# Designing a minibinder against a DUF4262 protein

The target is a DUF4262 domain-containing protein from Micrococcaceae.

Target sequence: MCLQCDGWSAAEVERHINNLIEQHGWAFQYVEDPNPRRRFGYTMGLTKRGEPEFLVRGLDMADTNKMFSGFVSAVLDRREHFDNGHTANWVDGRLLYFSTMRGATKYALGAYARYGHGTRVLEIHFMDREVPPVTPALRFNPVSTPAGYGPAAARKRWEQEA

Starting binder sequence: MIKMEFLSRERIEMEDPETGEEREVEIEVYLIRDEDTGERYLGVLPAPDSKGFPFFVLRPLPKEN

Modelled complex:
């Protein structure tokens, strides 16, 4: 069979990705780039379960896979919920925080194409230094979390409560 | 219009994110062309029926002249 003679359509790629989502409950896309600041990945499939998708920038493929696998396992297997303003720890102890991503339609194209305006995307960020903990992801009740949290808003709230 | 061309089926080693151990994963590699813009990418997915992880990797390539 001459594969170059027939080509594949975009629909065939989408079907393959959909099969991965059906088989695993999720999938992720990783966009490689020589410039580390342009690298990113995002998840697909969590929206069907009423959960936000994750996005991270600046990691290589291996670290992206490890990060998403850990948080997706928390969502799908342990029924944990993440929302704007949550924190967590990376494997090396660095603090992570989650923020609602503005402009997600420019990055999470596959998720938006599948779920439309119902798609919520949480960007995962490394904090450059230790900050006081906000509600940990394991204790956080996402149905009660106000929208609009970010690192500046989390620090401001923490300072006001001190 | 998006065109895809199958290039190869390969075995690679990937770290299992749950165990930390290296695993062999069968992958398929594609050349993806957007004929309207001239953009090209390598696309990498786990092979059908493989025990791989649910990834889709895109690597942008230089445009053809």
């Amino acid at each position: 069979m001459c594969l170059q003679c027939d080509g594949w359509s975009a629909a065939e790629v989408e079907r393959h990705i959909n099969n991965l989502i059906e088989q695993h409950g999720w999938a992720f896309q990783y966009v490689e780039d020589p410039n580390p600041r342009r690298r990113f990945g995002y998840t697909m499939g969590l929206t069907k379960r009423g959960e936000p998708e994750f996005l991270v920038r600046g990691l290589d493929m291996a670290d992206t896979n490890k990060m998403f696998s850990g948080f997706v396992s928390a969502v799908l297997d342990r029924r944990e919920h993440f929302d704007n303003g949550h924190t967590a720890n990376w494997v090396d102890g660095r603090l992570l925080y989650f923020s609602t991503m503005r402009g997600a339609t420019k990055y999470a194209l596959g998720a938006y194409a599948r779920y439309g305006h119902g798609t919520r995307v949480l960007e995962i960020h490394f904090m450059d230094r230790e900050v006081p903990p906000v509600t940990p992801a394991l204790r956080f009740n996402p149905v009660s979390t106000p929208a609009g949290y970010g690192p500046a808003a989390a620090r401001k709230r923490w300072e006001q409560e001190a | 219009m998006i065109k895809m061309e199958f290039l190869s089926r390969e075995r690679i080693e990937m770290e299992d994110p749950e165990t930390g151990e290296e695993r062999e994963v069968e992958i398929e590699v594609y050349l993806i062309r957007d004929e309207d813009t001239g953009e090209r990418y390598l696309g990498v997915l786990p092979a059908p029926d493989s025990k791989g992880f649910p990834f889709f990797v895109l690597r942008p390539l230089p445009k053809e002249n």

Every structure here, and every gain, loss or lack of change in binding, is a computed estimate rather than a measurement.

Variant 1. E15L replaces a glutamate on the binder's first strand that forms a salt bridge with target K66. Predicted binding is much weaker than for the starting sequence, which remains the working design. The variant cannot be placed reliably on the target. Leucine has no charge to offer the lysine, so the missing salt bridge is a likely cause.

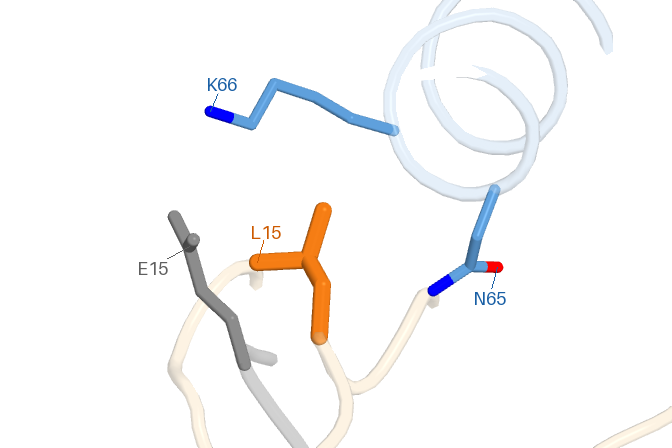
E15L near target N65 and K66, with the old side chain in gray, the new one in orange and target residues in blue. Each close-up shows one of several predicted models, with close polar atoms joined by dashes; some don't hold up in repeat predictions, and the text doesn't count them.

Variant 2. P46V changes a proline on the binder's third strand that rests against target L20 and makes a backbone hydrogen bond to target H16. The substitution is predicted to be very harmful and is dropped. No dependable bound structure emerges. Valine is also nonpolar, but proline's ring may hold the backbone in the shape these contacts need.

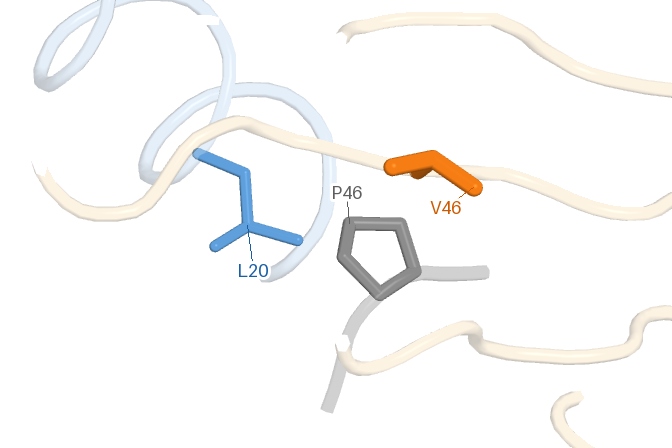
P46V beside target L20.

Variant 3. M4A shortens a first-strand methionine that touches target V13. Predicted binding is much stronger, and this becomes the working design. The alanine sits against target S9, while binder Y30, on the second strand, now reaches target V13. Removing the long side chain may let this part of the binder settle more comfortably against the target helix.

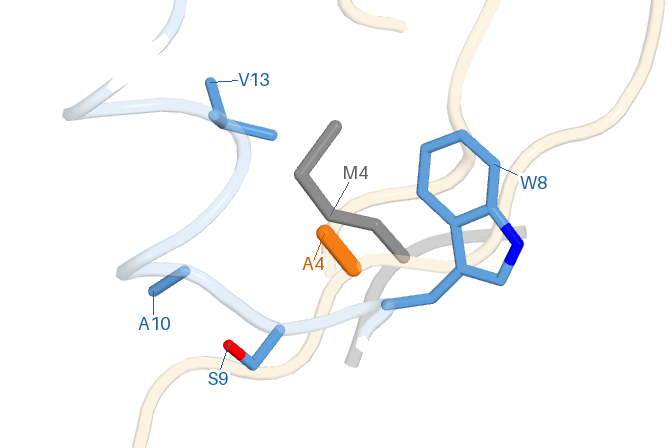
M4A with target W8, S9, A10 and V13.

Variant 4. E15D swaps the glutamate paired with target K66 for aspartate. This is expected to reduce affinity sharply, so E15 stays. The prediction gives no trustworthy arrangement of the two proteins. Aspartate keeps the negative charge but is one carbon shorter, which suggests that reach matters here as well as charge.

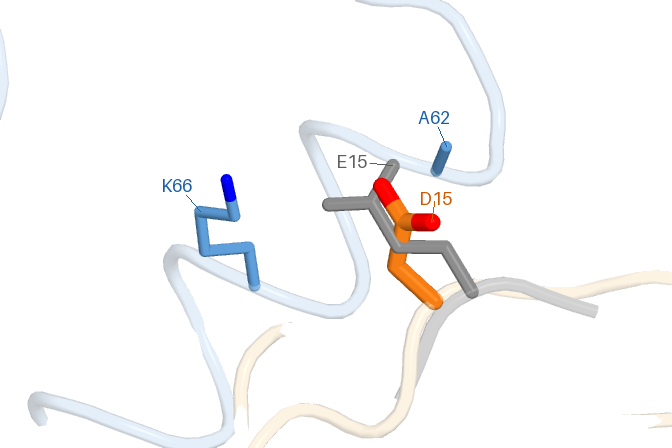
E15D near target A62 and K66.

Variant 5. F55I alters a fourth-strand phenylalanine that lies against target F28 and M61. Predicted binding is far weaker, and the variant is set aside. Isoleucine touches the same two residues, but binder V57 loses its contact with target M61. A smaller side chain that branches next to the backbone probably fills this hydrophobic patch less well than a flat ring.

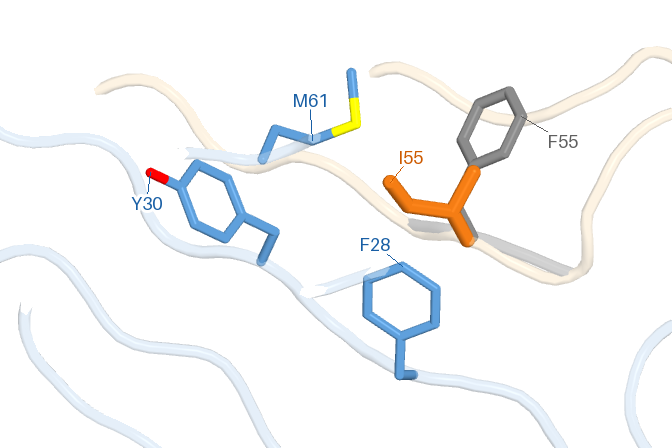
F55I with target F28, Y30 and M61.

Variant 6. F6L and F56P come together. Binder F6, on the first strand, only grazes target W8. F56, on the fourth, contacts target V13, I17 and Q29 and forms backbone hydrogen bonds with target F28 and Y30. The pair is predicted to be very harmful and is discarded. No reliable complex is found. Proline lacks the amide hydrogen needed for strand pairing, making F56P the likelier cause, though neither substitution is tested alone.

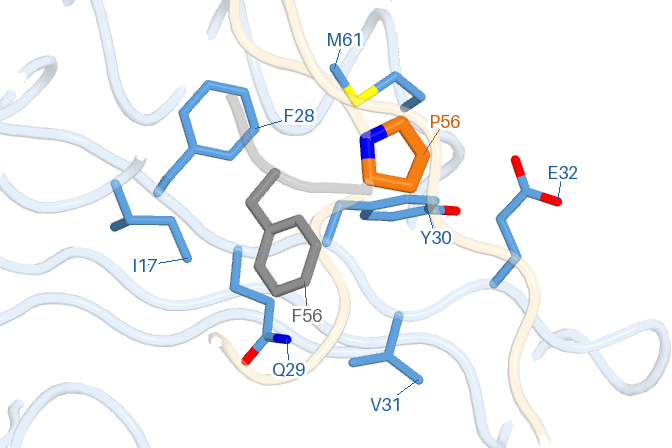
F56P laid onto the working design's pose, with target residues including I17, F28, Q29 and Y30.

Variant 7. E15D is combined with Y30F, changing the binder's partner for target K66 and removing the hydroxyl from the tyrosine that touches target V13. Expected affinity falls steeply, and neither substitution is kept. The binder's position on the target becomes uncertain. Because E15D alone has a similar effect, this variant says little about Y30F.

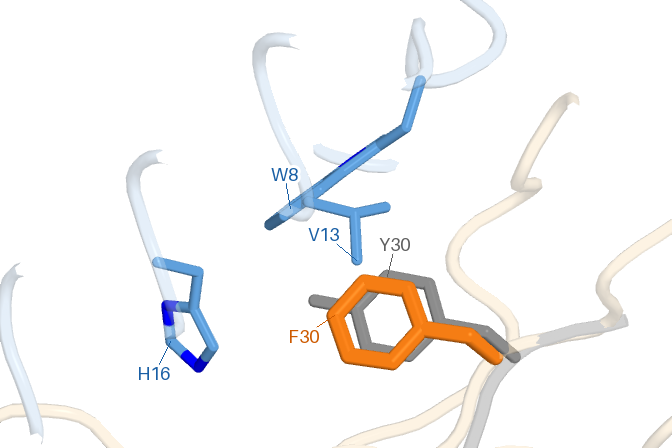
Binder Y30F near target W8, V13 and H16.

Variant 8. A4M and L58I change two separate strands. Binder A4 touches target S9, while L58 contacts target V31 and hydrogen bonds to the backbone of target Y30 and E32. Predicted binding is weaker, so the working design stands. I58 preserves the leucine's contacts. M4 meets target W8 and V13, adding a backbone hydrogen bond to W8, but binder Y30 loses target V13 and binder V57 loses target E32. Crowding by methionine would fit variant 3, although L58I may contribute.

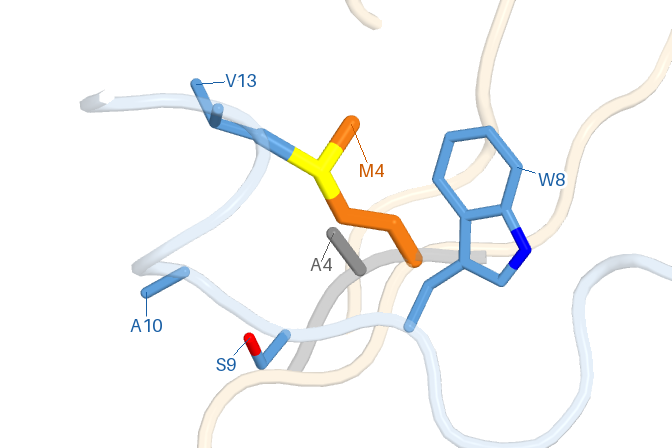
A4M among target W8, S9, A10 and V13.

Variant 9. F55N and V57M both fall on the fourth strand, where F55 touches target F28 and M61, and V57 touches target Y30, E32 and M61. Together they are expected to reduce affinity greatly and are not carried forward. There is no credible bound structure to inspect. Polar asparagine plausibly suits the hydrophobic patch poorly, but its effect cannot be separated from that of V57M.

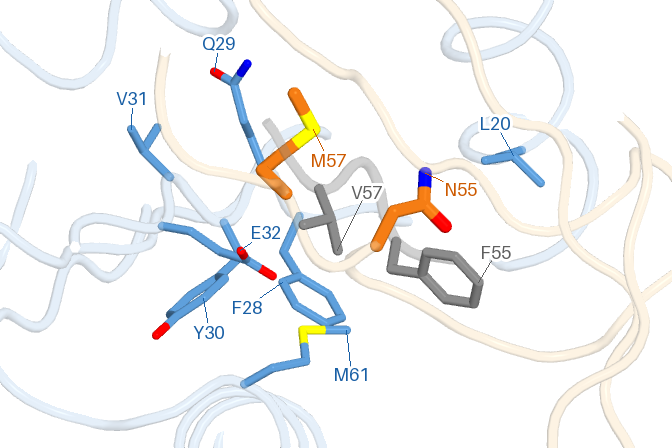
F55N and V57M laid onto the working design's pose, with target residues including F28, Y30, E32 and M61.

Variant 10. D49N removes the charge from a binder loop residue that has no consistent contact with the target. It is predicted to be harmless but no help, and is not adopted. The asparagine also finds no stable partner, which probably explains the indifference. Elsewhere, binder A4 trades its contact with target S9 for a backbone hydrogen bond to target W8.

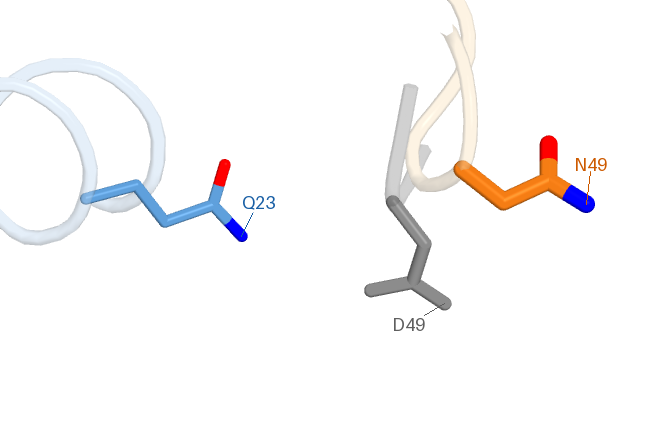
D49N shown with target Q23.

Variant 11. E18I and V57R change a binder loop glutamate with no lasting target contact and the valine lying against target Y30, E32 and M61. The combination is predicted to be helpful, and both join M4A in the working design. R57 forms a salt bridge with target E32 and still touches M61, while I18 just brushes target S69. Arginine seems well suited, offering a nonpolar stem and a positive tip, but the gain can only be assigned to the pair.

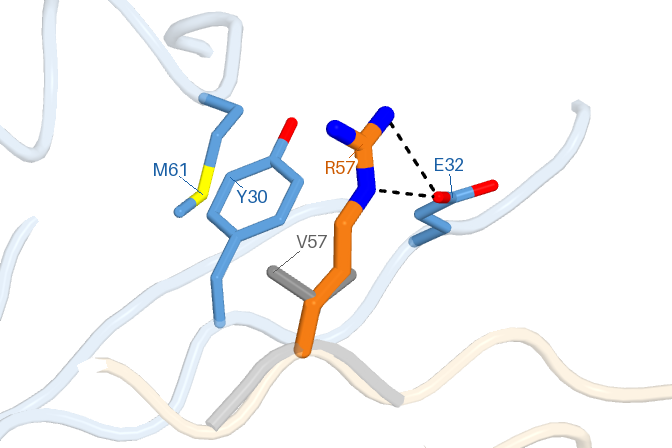
V57R with target Y30, E32 and M61.

Variant 12. P46T puts threonine in place of the proline that contacts target H16 and L20. Predicted binding is much weaker, and the proline is retained. As with valine, the binder finds no convincing placement. Threonine has a similar shape to valine but is polar, so the shared problem may be the loss of proline's backbone constraint.

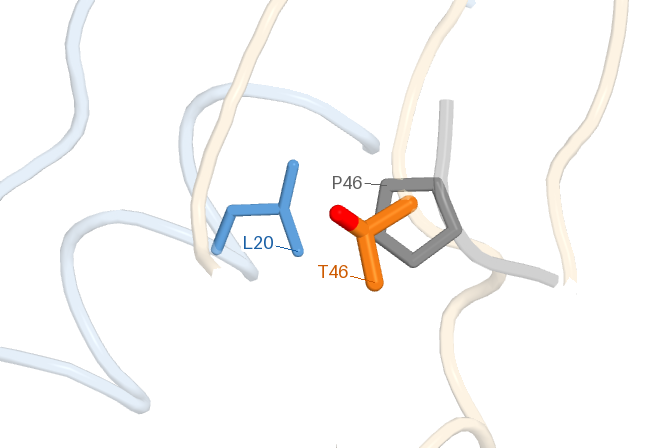
P46T next to target L20.

Variant 13. G20D adds an acidic side chain at a second-strand position that makes no regular contact with the target. Predicted binding is essentially unchanged, and the working design keeps its glycine. D20 does form a salt bridge with target K66. That lysine already has a partner in binder E15, so a second may barely repay the cost of shedding water.

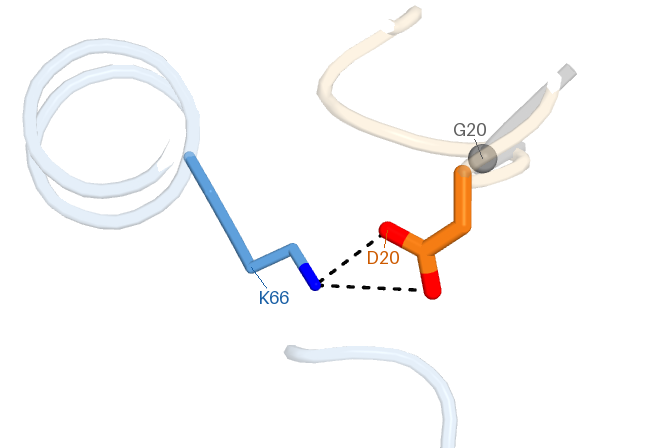
G20D and target K66.

Variant 14. I2W enlarges a first-strand residue that only skims target A10. The substitution is expected to leave affinity about the same and is not taken up. Tryptophan makes fuller contact with A10, but a lone alanine probably offers too little surface to reward such a large ring.

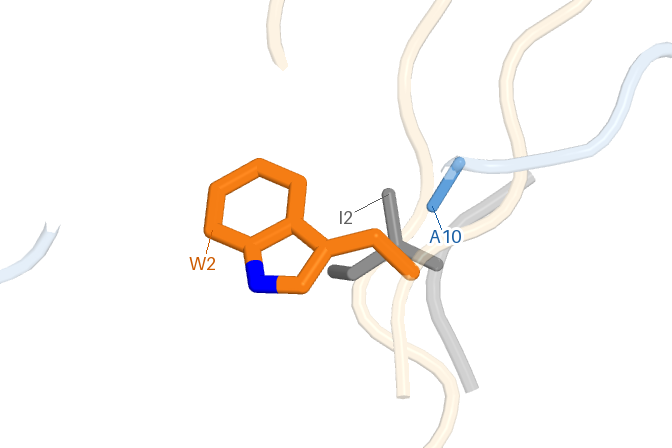
I2W beside target A10.

Variant 15. P46Y introduces an aromatic side chain where proline leans on target L20 and hydrogen bonds through its backbone to target H16. It is predicted to be strongly harmful and is rejected. Again the complex cannot be modelled with confidence. Nonpolar, polar and aromatic replacements all fare badly, pointing to a need for proline's compact, constrained geometry.

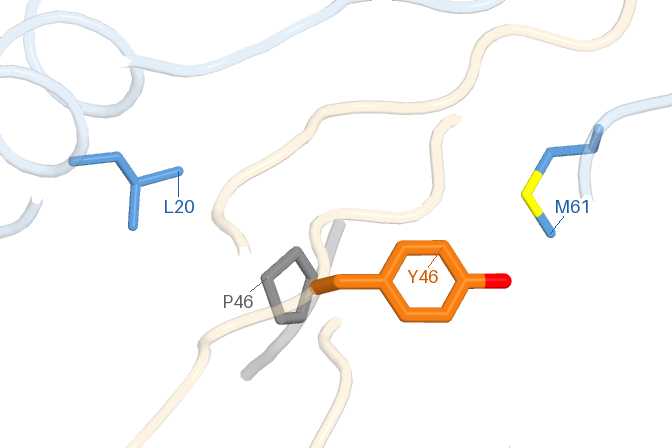
P46Y with target L20 and M61.

Variant 16. A4M, this time alone, replaces an alanine that now lightly touches target S9, A10 and V13. Predicted binding is weaker, so alanine stays. Methionine contacts target W8, A10 and V13 and forms a backbone hydrogen bond with W8, and the binder shifts on the target. Making room for it probably costs more in overall fit than the added contacts return.

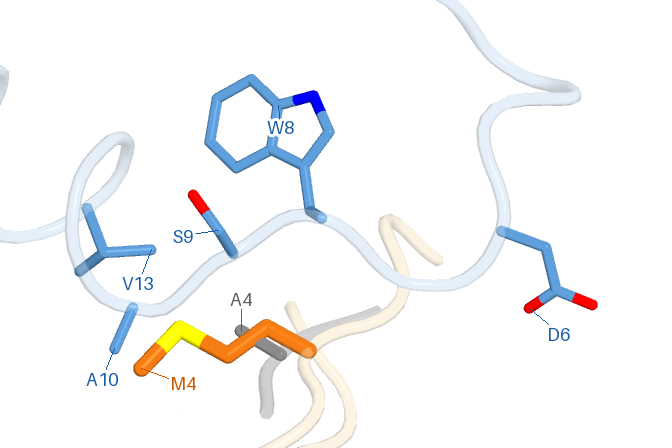
A4M with target D6, W8, S9, A10 and V13.

The best design overall is variant 11, which carries M4A, E18I and V57R. Its interface is modelled with confidence, and its predicted binding is much stronger than that of the starting design.

Final binder sequence: MIKAEFLSRERIEMEDPITGEEREVEIEVYLIRDEDTGERYLGVLPAPDSKGFPFFRLRPLPKEN

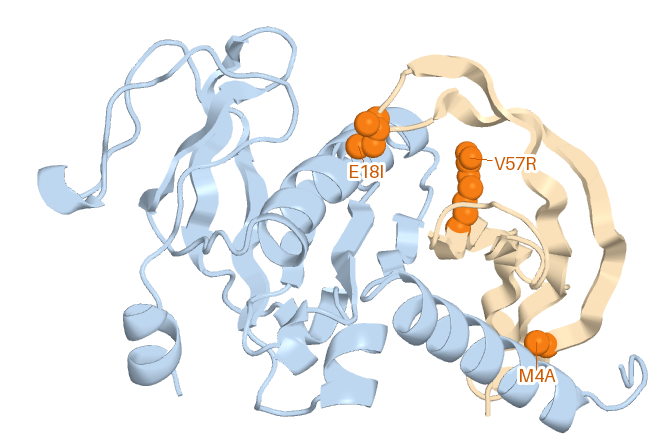
The final complex, with the target in pale blue, the binder in pale orange and the side chains that differ from the start as orange spheres.

For this target, the predictions favor a binder that pairs with the strand running through target F28 and Y30, using backbone hydrogen bonds from binder P54, F56 and L58. Along that stretch, they favor phenylalanine at 55 against target F28 and M61, and the best design keeps another at 56 against target V13 and I17. Binder R57 and R59 complement target E32, though R57's benefit is seen only together with I18. Beyond the strand, the predictions favor glutamate at 15, long enough to reach target K66, proline at 46 beside target H16 and L20, and a small residue at 4 that leaves room for binder Y30 to meet target V13.

The predictions argue against shortening or neutralizing binder E15, replacing P46, giving up the ring at 55, restoring methionine at 4 and, less directly, putting proline at 56. Binder positions 2, 20 and 49 tolerate the substitutions tried, but an extra contact is not by itself enough to raise predicted affinity.